The starting design was a nanobody directed at an LpdD-like chaperone-like domain-containing protein from Bacillota. All structures and outcomes here were computed, so they forecast binding and do not measure it.

Target: MFRIGFVDTLPGKEPIYLTMNAESIRRVEACAGTGRHVVRAAATVTPDGVIVELLGGERPHVGAVALGMPRPSLEDPSRVSSNVAVVPVLGHKDDEVARPAAARAAQELNRIVVVVAGLHVDRAGPDDIKLLVKNAGTALDRLIELVRQASGGSAC

Starting nanobody: QVQLQESGGGLVQAGGSLRLSCAASGSTSNIFRMGWYRQAPGKLRELVAAIYSDGVTIYADSVKGRFTISRDNAKNTVYLQMNSLKAEDTAVYYCNARSSEGGSYFFYWGQGTQVTVSS

Backbone model:
């Protein structure tokens, strides 16, 4: 808990201090993989939604942003589905990771989720891409579990 | 595509043990997690235990200390050792696999195997 204060200088008045409760915002993180294929998933959990960074490899970057919006499934209203809006960064294919991650996280958490994805390995071959994608799946899966547990922490 | 085949279910007395097996076949290289869920009649399907491809395990609180998930070195078969079984463990047990390919997430389910714990 930390304090943000300001002073009201009106005569005869006590100063007014505002206290911000940091416990309404949580940070969690999870990792998967080793070496140049490490992927880190980090979340800022707010009362209204979750902000996710899905970054990894040798040059983590901002490659795409995806907004996942949960909704009742049209085929089975007792299940959660999602709509996703995606903004790719020109010259990157991280939208192919960001979109499914946002869809998945929004469905699993039944919350609005923003995912920023950026995965890169220099001179990547098909095996590097497969491993990064697998590690991203693992890291995101672990992150979602931490968010559900209503606790802060790290699985790195 | 991934196919999952469960085995090892059956009838057991309370306090007894069972070992479930789940073999994965098909396109298994992108599976990052395998595990077990269970569903009793009239209840929602719930996670029992899971194991990630790097060996990390998770367990539902209701089974911690009694159940152990493990994987053979081939990474295509997972096992659930169920000890100290209770009546509330009675359910259909489903194998689950999760994969990530091309950025998309895929969830695979087995047909289920019945576990019945009698008093």
């Amino acid at each position: 808990m930390f304090r943000i204060g300001f002073v009201d200088t009106l005569p005869g008045k006590e100063p007014i201090y505002l206290t911000m409760n940091a416990e309404s915002i949580r940070r969690v993180e999870a990792c998967a993989g080793t070496g140049r294929h490490v992927v880190r998933a980090a979340a800022t959990v707010t009362p209204d939604g979750v902000i996710v960074e899905l970054l990894g490899g040798e040059r983590p970057h901002v490659g795409a942003v995806a907004l996942g919006m949960p909704r009742p499934s049209l085929e089975d209203p007792s299940r959660v589905s999602s709509n996703v809006a995606v903004v790719p960064v020109l010259g990157h294919k991280d939208d192919e990771v960001a979109r499914p991650a946002a869809a998945r996280a929004a469905q699993e958490l039944n919350r609005i989720v923003v995912v920023v994805a950026g995965l890169h390995v220099d001179r990547a071959g098909p095996d590097d891409i497969k491993l990064l994608v697998k590690n991203a799946g693992t890291a995101l899966d672990r992150l979602i579990e931490l968010v559900r547990q209503a606790s802060g922490g790290s699985a790195c | 595509q991934v196919q999952l085949q469960e085995s090892g279910g059956g009838l057991v007395q309370a306090g007894g043990s069972l070992r479930l097996s789940c073999a994965a076949s098909g396109s298994t290289s992108n599976i990052f997690r395998m595990g077990w869920y269970r569903q009793a009649p009239g209840k929602l399907r719930e996670l029992v235990a899971a194991i990630y491809s790097d060996g990390v395990t998770i367990y539902a609180d209701s089974v911690k200390g009694r159940f152990t998930i493990s994987r053979d070195n081939a990474k295509n078969t997972v096992y659930l050792q169920m000890n100290s079984l209770k009546a509330e463990d009675t359910a259909v047990y489903y194998c689950n696999a999760r994969s990530s390919e091309g950025g998309s997430y895929f969830f695979y389910w087995g047909q289920g195997t019945q576990v019945t714990v009698s008093s």

Both chains are numbered sequentially, without an antibody numbering scheme. The nanobody sat across two target helices. In CDR1, S29 and I31 made backbone hydrogen bonds to target K134, F32 lay against the same helix, and R33 formed a salt bridge with target D141. In CDR2, Y52, D54 and V56 gathered around target R142. In CDR3, R98 also paired with target D141, S100 met target V133, and Y105 and F107 rested on target R104. Each candidate was compared with the current lead, initially this design.

## Candidate 1

Swapping I to K at position 31 and Y to K at position 52 made predicted affinity fall sharply. Binder Y52 had packed against target T138, D141 and R142 and hydrogen-bonded to D141. No reliable pose emerged, but both lysines may have been unwelcome near target K134 and R142.

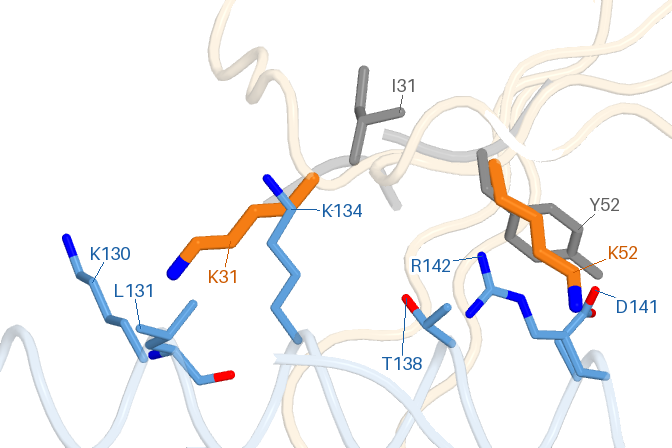
I31K and Y52K overlaid on the lead's pose near target K134, T138, D141 and R142, with old side chains gray, new ones orange and target residues blue. Dashes in these pictures mark polar contacts in a single prediction; the text follows the consensus of the predictions, so the two can differ.

## Candidate 2

With F to G at position 32 and G to R at position 102, predicted affinity dropped steeply and the pose became uncertain. Glycine removed a ring that had covered target K134, G137, T138 and D141, while arginine added bulk where the binder only grazed target E96 and V133. Either could have been responsible.

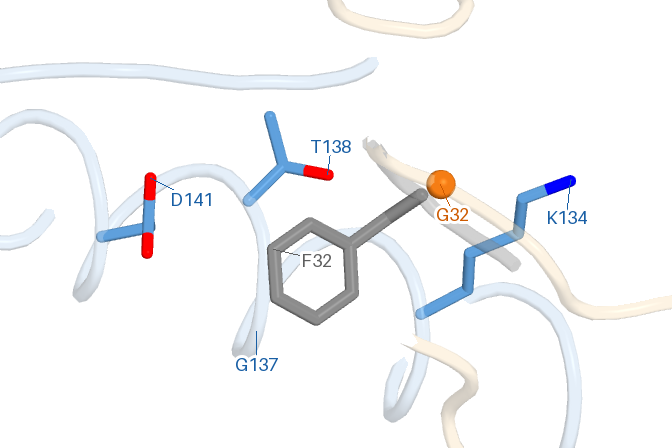
F32G overlaid on the lead's pose beside target K134, G137, T138 and D141.

## Candidate 3

F to Y at position 32, alone, brought a large fall in predicted affinity. The complex could not be modelled confidently, suggesting that the ring's site around target G137 and T138 had little room for a hydroxyl.

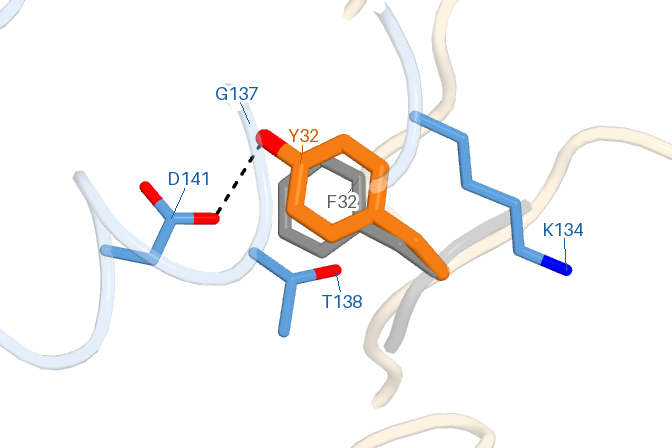
F32Y with target K134, G137, T138 and D141.

## Candidate 4

Predicted affinity fell after S to T at position 104. The serine had only brushed target P100, and the variant had no dependable pose, so the contacts did not explain the loss.

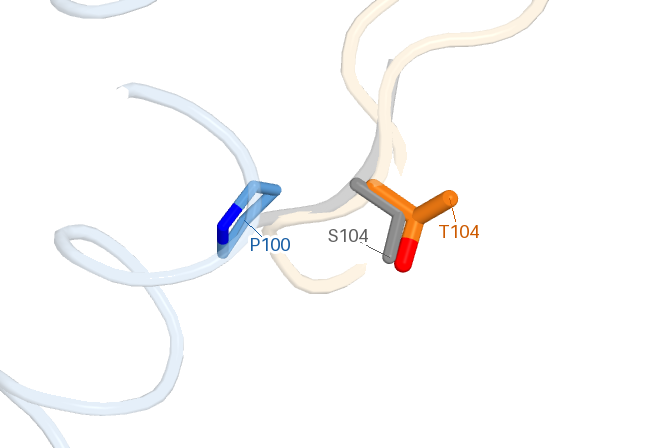
S104T beside target P100.

## Candidate 5

Pairing R to Y at position 33 with V to L at position 56 lowered predicted affinity greatly and left the placement unresolved. The first swap removed a salt bridge to target D141, and the second enlarged a side chain already against target R142. Their effects could not be separated.

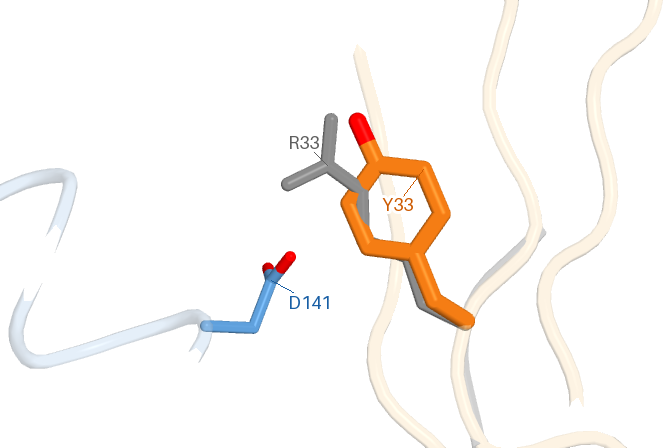
R33Y overlaid on the lead's pose near target D141.

## Candidate 6

The swaps were S to T at position 29, F to L at position 32 and Y to F at position 52, and predicted affinity fell far. No convincing pose remained. Though conservative, they removed both the flat ring over target G137 and the hydroxyl available to bond with target D141.

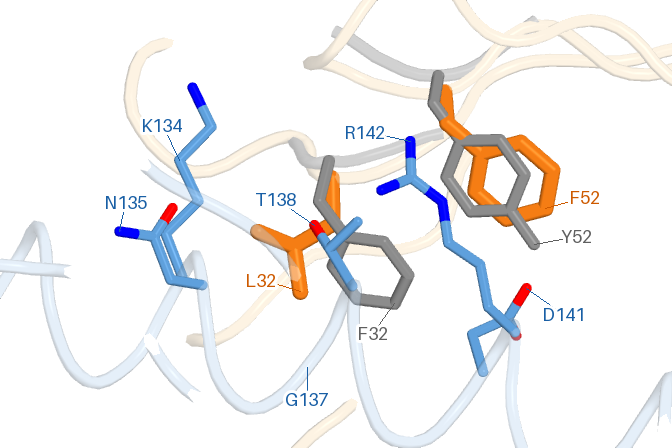
F32L and Y52F overlaid on the lead's pose near target K134, G137, T138, D141 and R142.

## Candidate 7

F to H at position 32 cut predicted affinity heavily, with no settled pose. Histidine is smaller and more polar than phenylalanine. Together with the tyrosine result, this suggested that the patch around target G137 preferred a nonpolar ring.

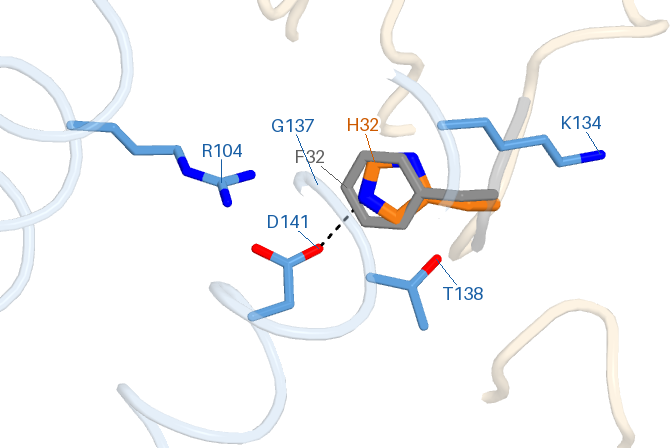
F32H with target R104, K134, G137, T138 and D141.

## Candidate 8

After G to I at position 103 and Y to R at position 105, predicted affinity fell. Binder I103 packed on target P100 and made a backbone hydrogen bond to target R104. However, Y105 had spanned target P100, A101, R104, G137 and L140, whereas its replacement lay against R104, a like charge. The nanobody shifted, gaining contact with target E145 but losing its hold on target K134 through S29 and F32.

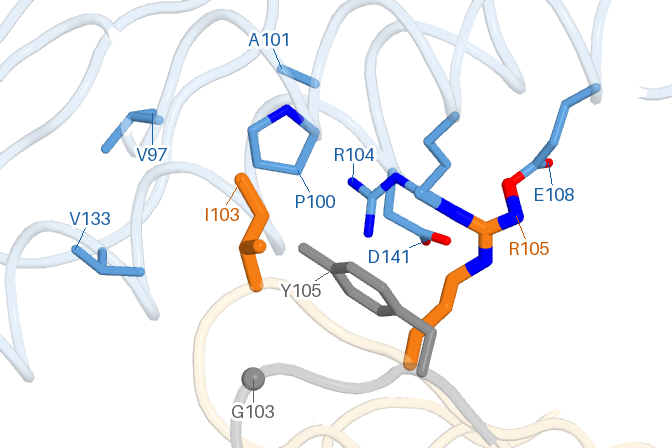
G103I and Y105R near target V97, P100, A101 and R104, with the old binder overlaid on the new pose.

## Candidate 9

A large fall in predicted affinity followed D to W at position 54. The pose was unreliable, plausibly because a bulky neutral ring could not replace the aspartate's salt bridge to target R142.

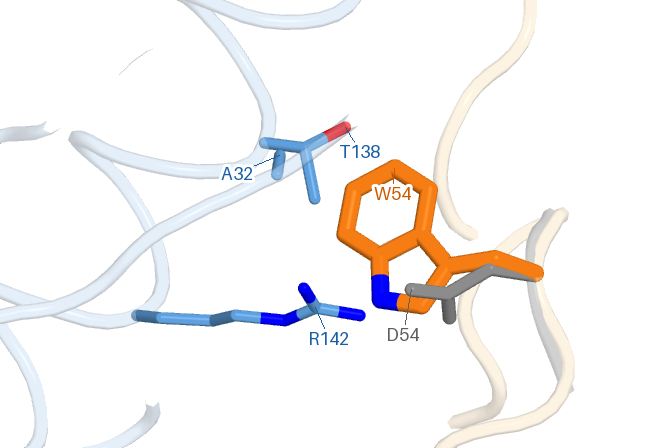
D54W overlaid on the lead's pose near target A32, T138 and R142.

## Candidate 10

Combining I to T at position 31, S to P at position 53 and F to I at position 107 sent predicted affinity far down, without a credible pose. Proline may have distorted CDR2, or isoleucine may have covered target R104 less well than the ring had.

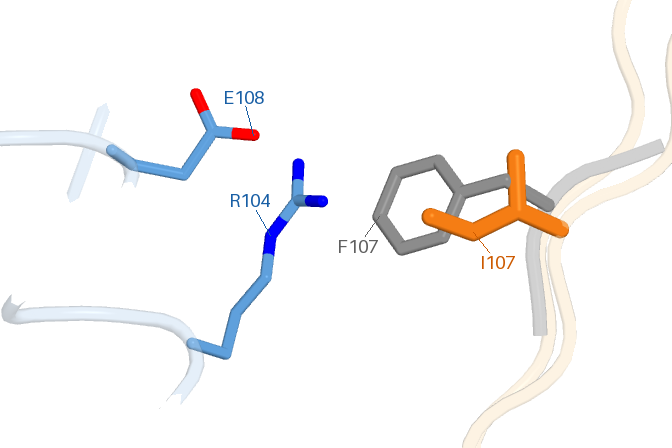
F107I overlaid on the lead's pose near target R104 and E108.

## Candidate 11

For Y to L at position 52, predicted affinity fell markedly and docking was uncertain. Leucine offered neither a ring to lay against target T138 and R142 nor a hydrogen bond to target D141.

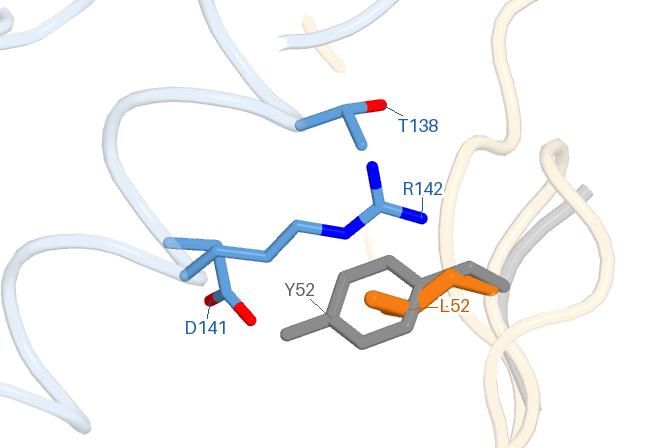
Y52L overlaid on the lead's pose beside target T138, D141 and R142.

## Candidate 12

Y to H at position 52 reduced predicted affinity severely. Again no pose was trustworthy. Histidine is aromatic and can hydrogen-bond, but it may have been too short to reach target D141 while covering R142.

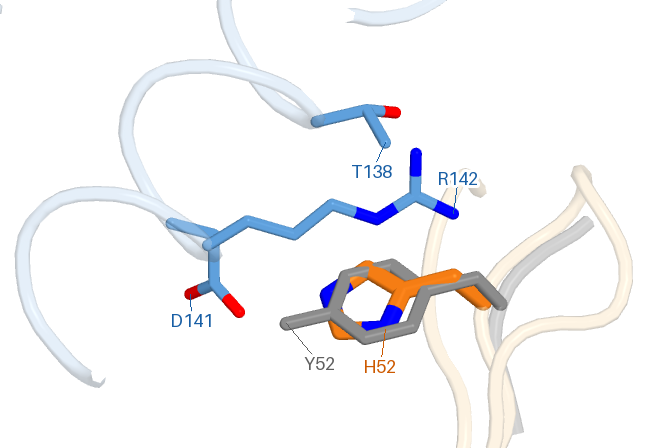
Y52H overlaid on the lead's pose beside target T138, D141 and R142.

## Candidate 13

With R to K at position 98 and S to M at position 100, predicted affinity rose. Binder K98 kept the salt bridge to target D141 without the arginine's close approach to target R104. Binder M100 gave up a hydrogen bond to the backbone of target V133 but packed across target P100, V133 and G137. Less repulsion or more nonpolar contact could have helped, and both swaps entered the current lead.

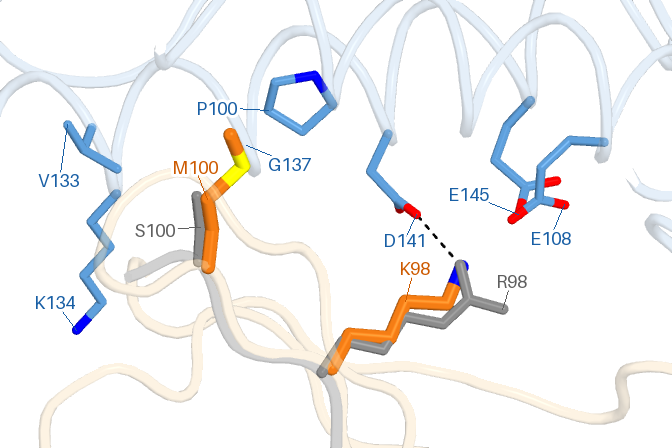
R98K and S100M with target P100, V133, G137, D141 and E145.

## Candidate 14

G to L at position 103 raised predicted affinity. Where glycine had scarcely reached the target, leucine packed against its V97, P100 and V133. The pose shifted, drawing binder F32 off target G137 and T138 and bringing binder K98 near target R104. Covering the nonpolar patch apparently outweighed those costs, and this candidate became the current lead.

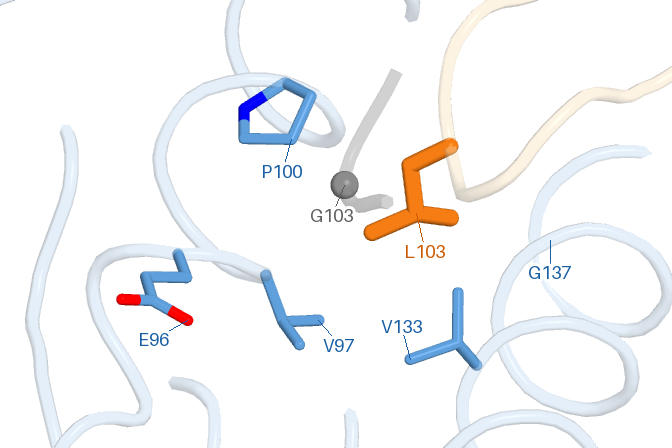
G103L with target E96, V97, P100, V133 and G137.

## Candidate 15

Swapping D to Y at position 54, M to Y at position 100 and F to D at position 107 produced a steep fall in predicted affinity and no clear pose. The salt bridge to target R142 was removed, a rigid ring replaced the methionine then lying on target K134 and G137, and an acid replaced a ring that had come to rest on acidic target E108. Any of these might have hurt.

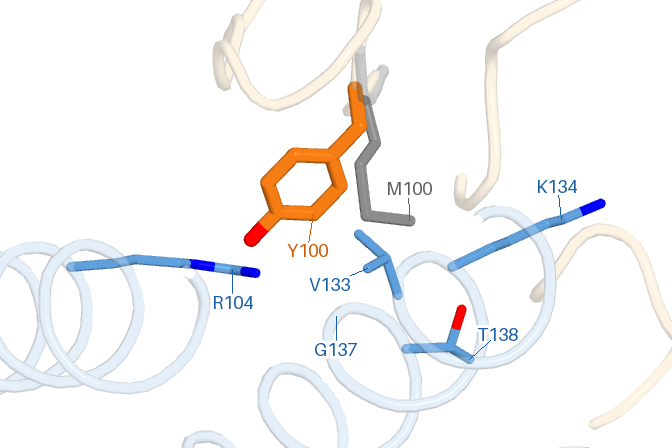
M100Y overlaid on the lead's pose near target V133, K134, G137 and T138.

## Candidate 16

Following I to V at position 31, R to V at position 33 and L to M at position 103, predicted affinity rose. Position 31 had no lasting target contact before or after. Binder V33 only skimmed target D141, giving up the arginine's salt bridges to D141 and E145. Flexible M103 kept the leucine's contacts and extended to target A101, A136 and G137. Binder F32 regained target T138, and framework Y37 and L47 engaged target E145 as binder I58 left it. The broader packing may have helped, though no swap was isolated. All were carried into the current lead.

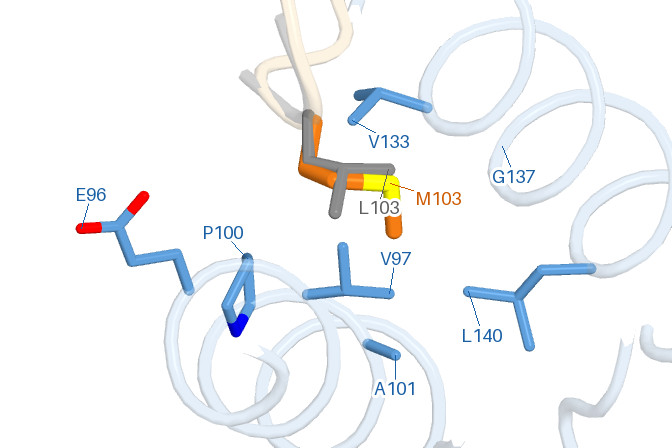
L103M with target V97, P100, A101, V133 and G137.

## Candidate 17

V to D at position 33 caused predicted affinity to fall a long way. No pose was well supported, but a carboxylate so near target D141 would be expected to repel it.

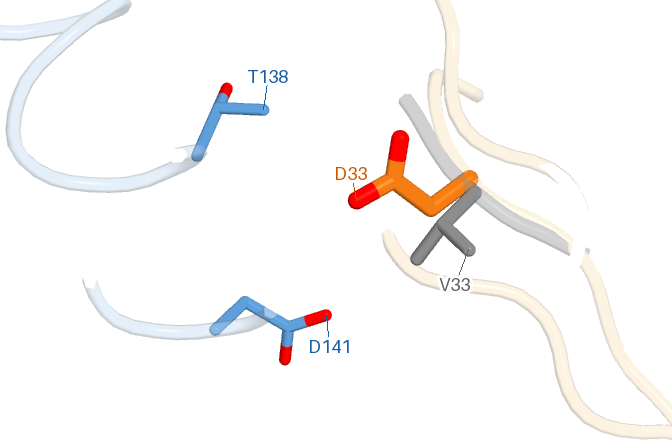
V33D overlaid on the lead's pose near target T138 and D141.

## What the predictions favor

The best design was candidate 16, with a confidently modelled interface and predicted affinity far above the start. It carried V31, V33, K98, M100 and M103.

Final nanobody: QVQLQESGGGLVQAGGSLRLSCAASGSTSNVFVMGWYRQAPGKLRELVAAIYSDGVTIYADSVKGRFTISRDNAKNTVYLQMNSLKAEDTAVYYCNAKSMEGMSYFFYWGQGTQVTVSS

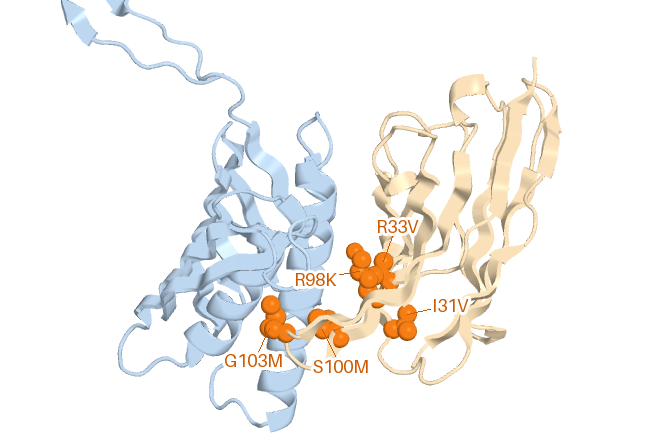
The final complex, with the target pale blue, the binder pale orange and side chains that differ from the start as orange spheres.

The predictions favored aromatic and charged partners along the target helix bearing T138, D141 and R142: phenylalanine at binder position 32, a hydrogen-bonding tyrosine at 52, an acid at 54 facing R142, and lysine at 98 bridging D141 and E145. In CDR3 they favored flexible nonpolar side chains, with M103 covering the target patch around V97, P100 and V133, and M100 lying on target K134 and G137. Binder Y105 stayed against target R104 and G137. Framework Y37 and L47 added contact with target E145, and binder Y59 and D61 bonded to target Q149 and S151.

The predictions argued against polar rings in place of binder F32, shorter residues in place of Y52, losing the acid at 54, and threonine at 104. Position 33 could do without its salt bridges in the final combination, but did not tolerate an acid. Arginine at 105, beside target R104, was also suspect, although it was never tried alone.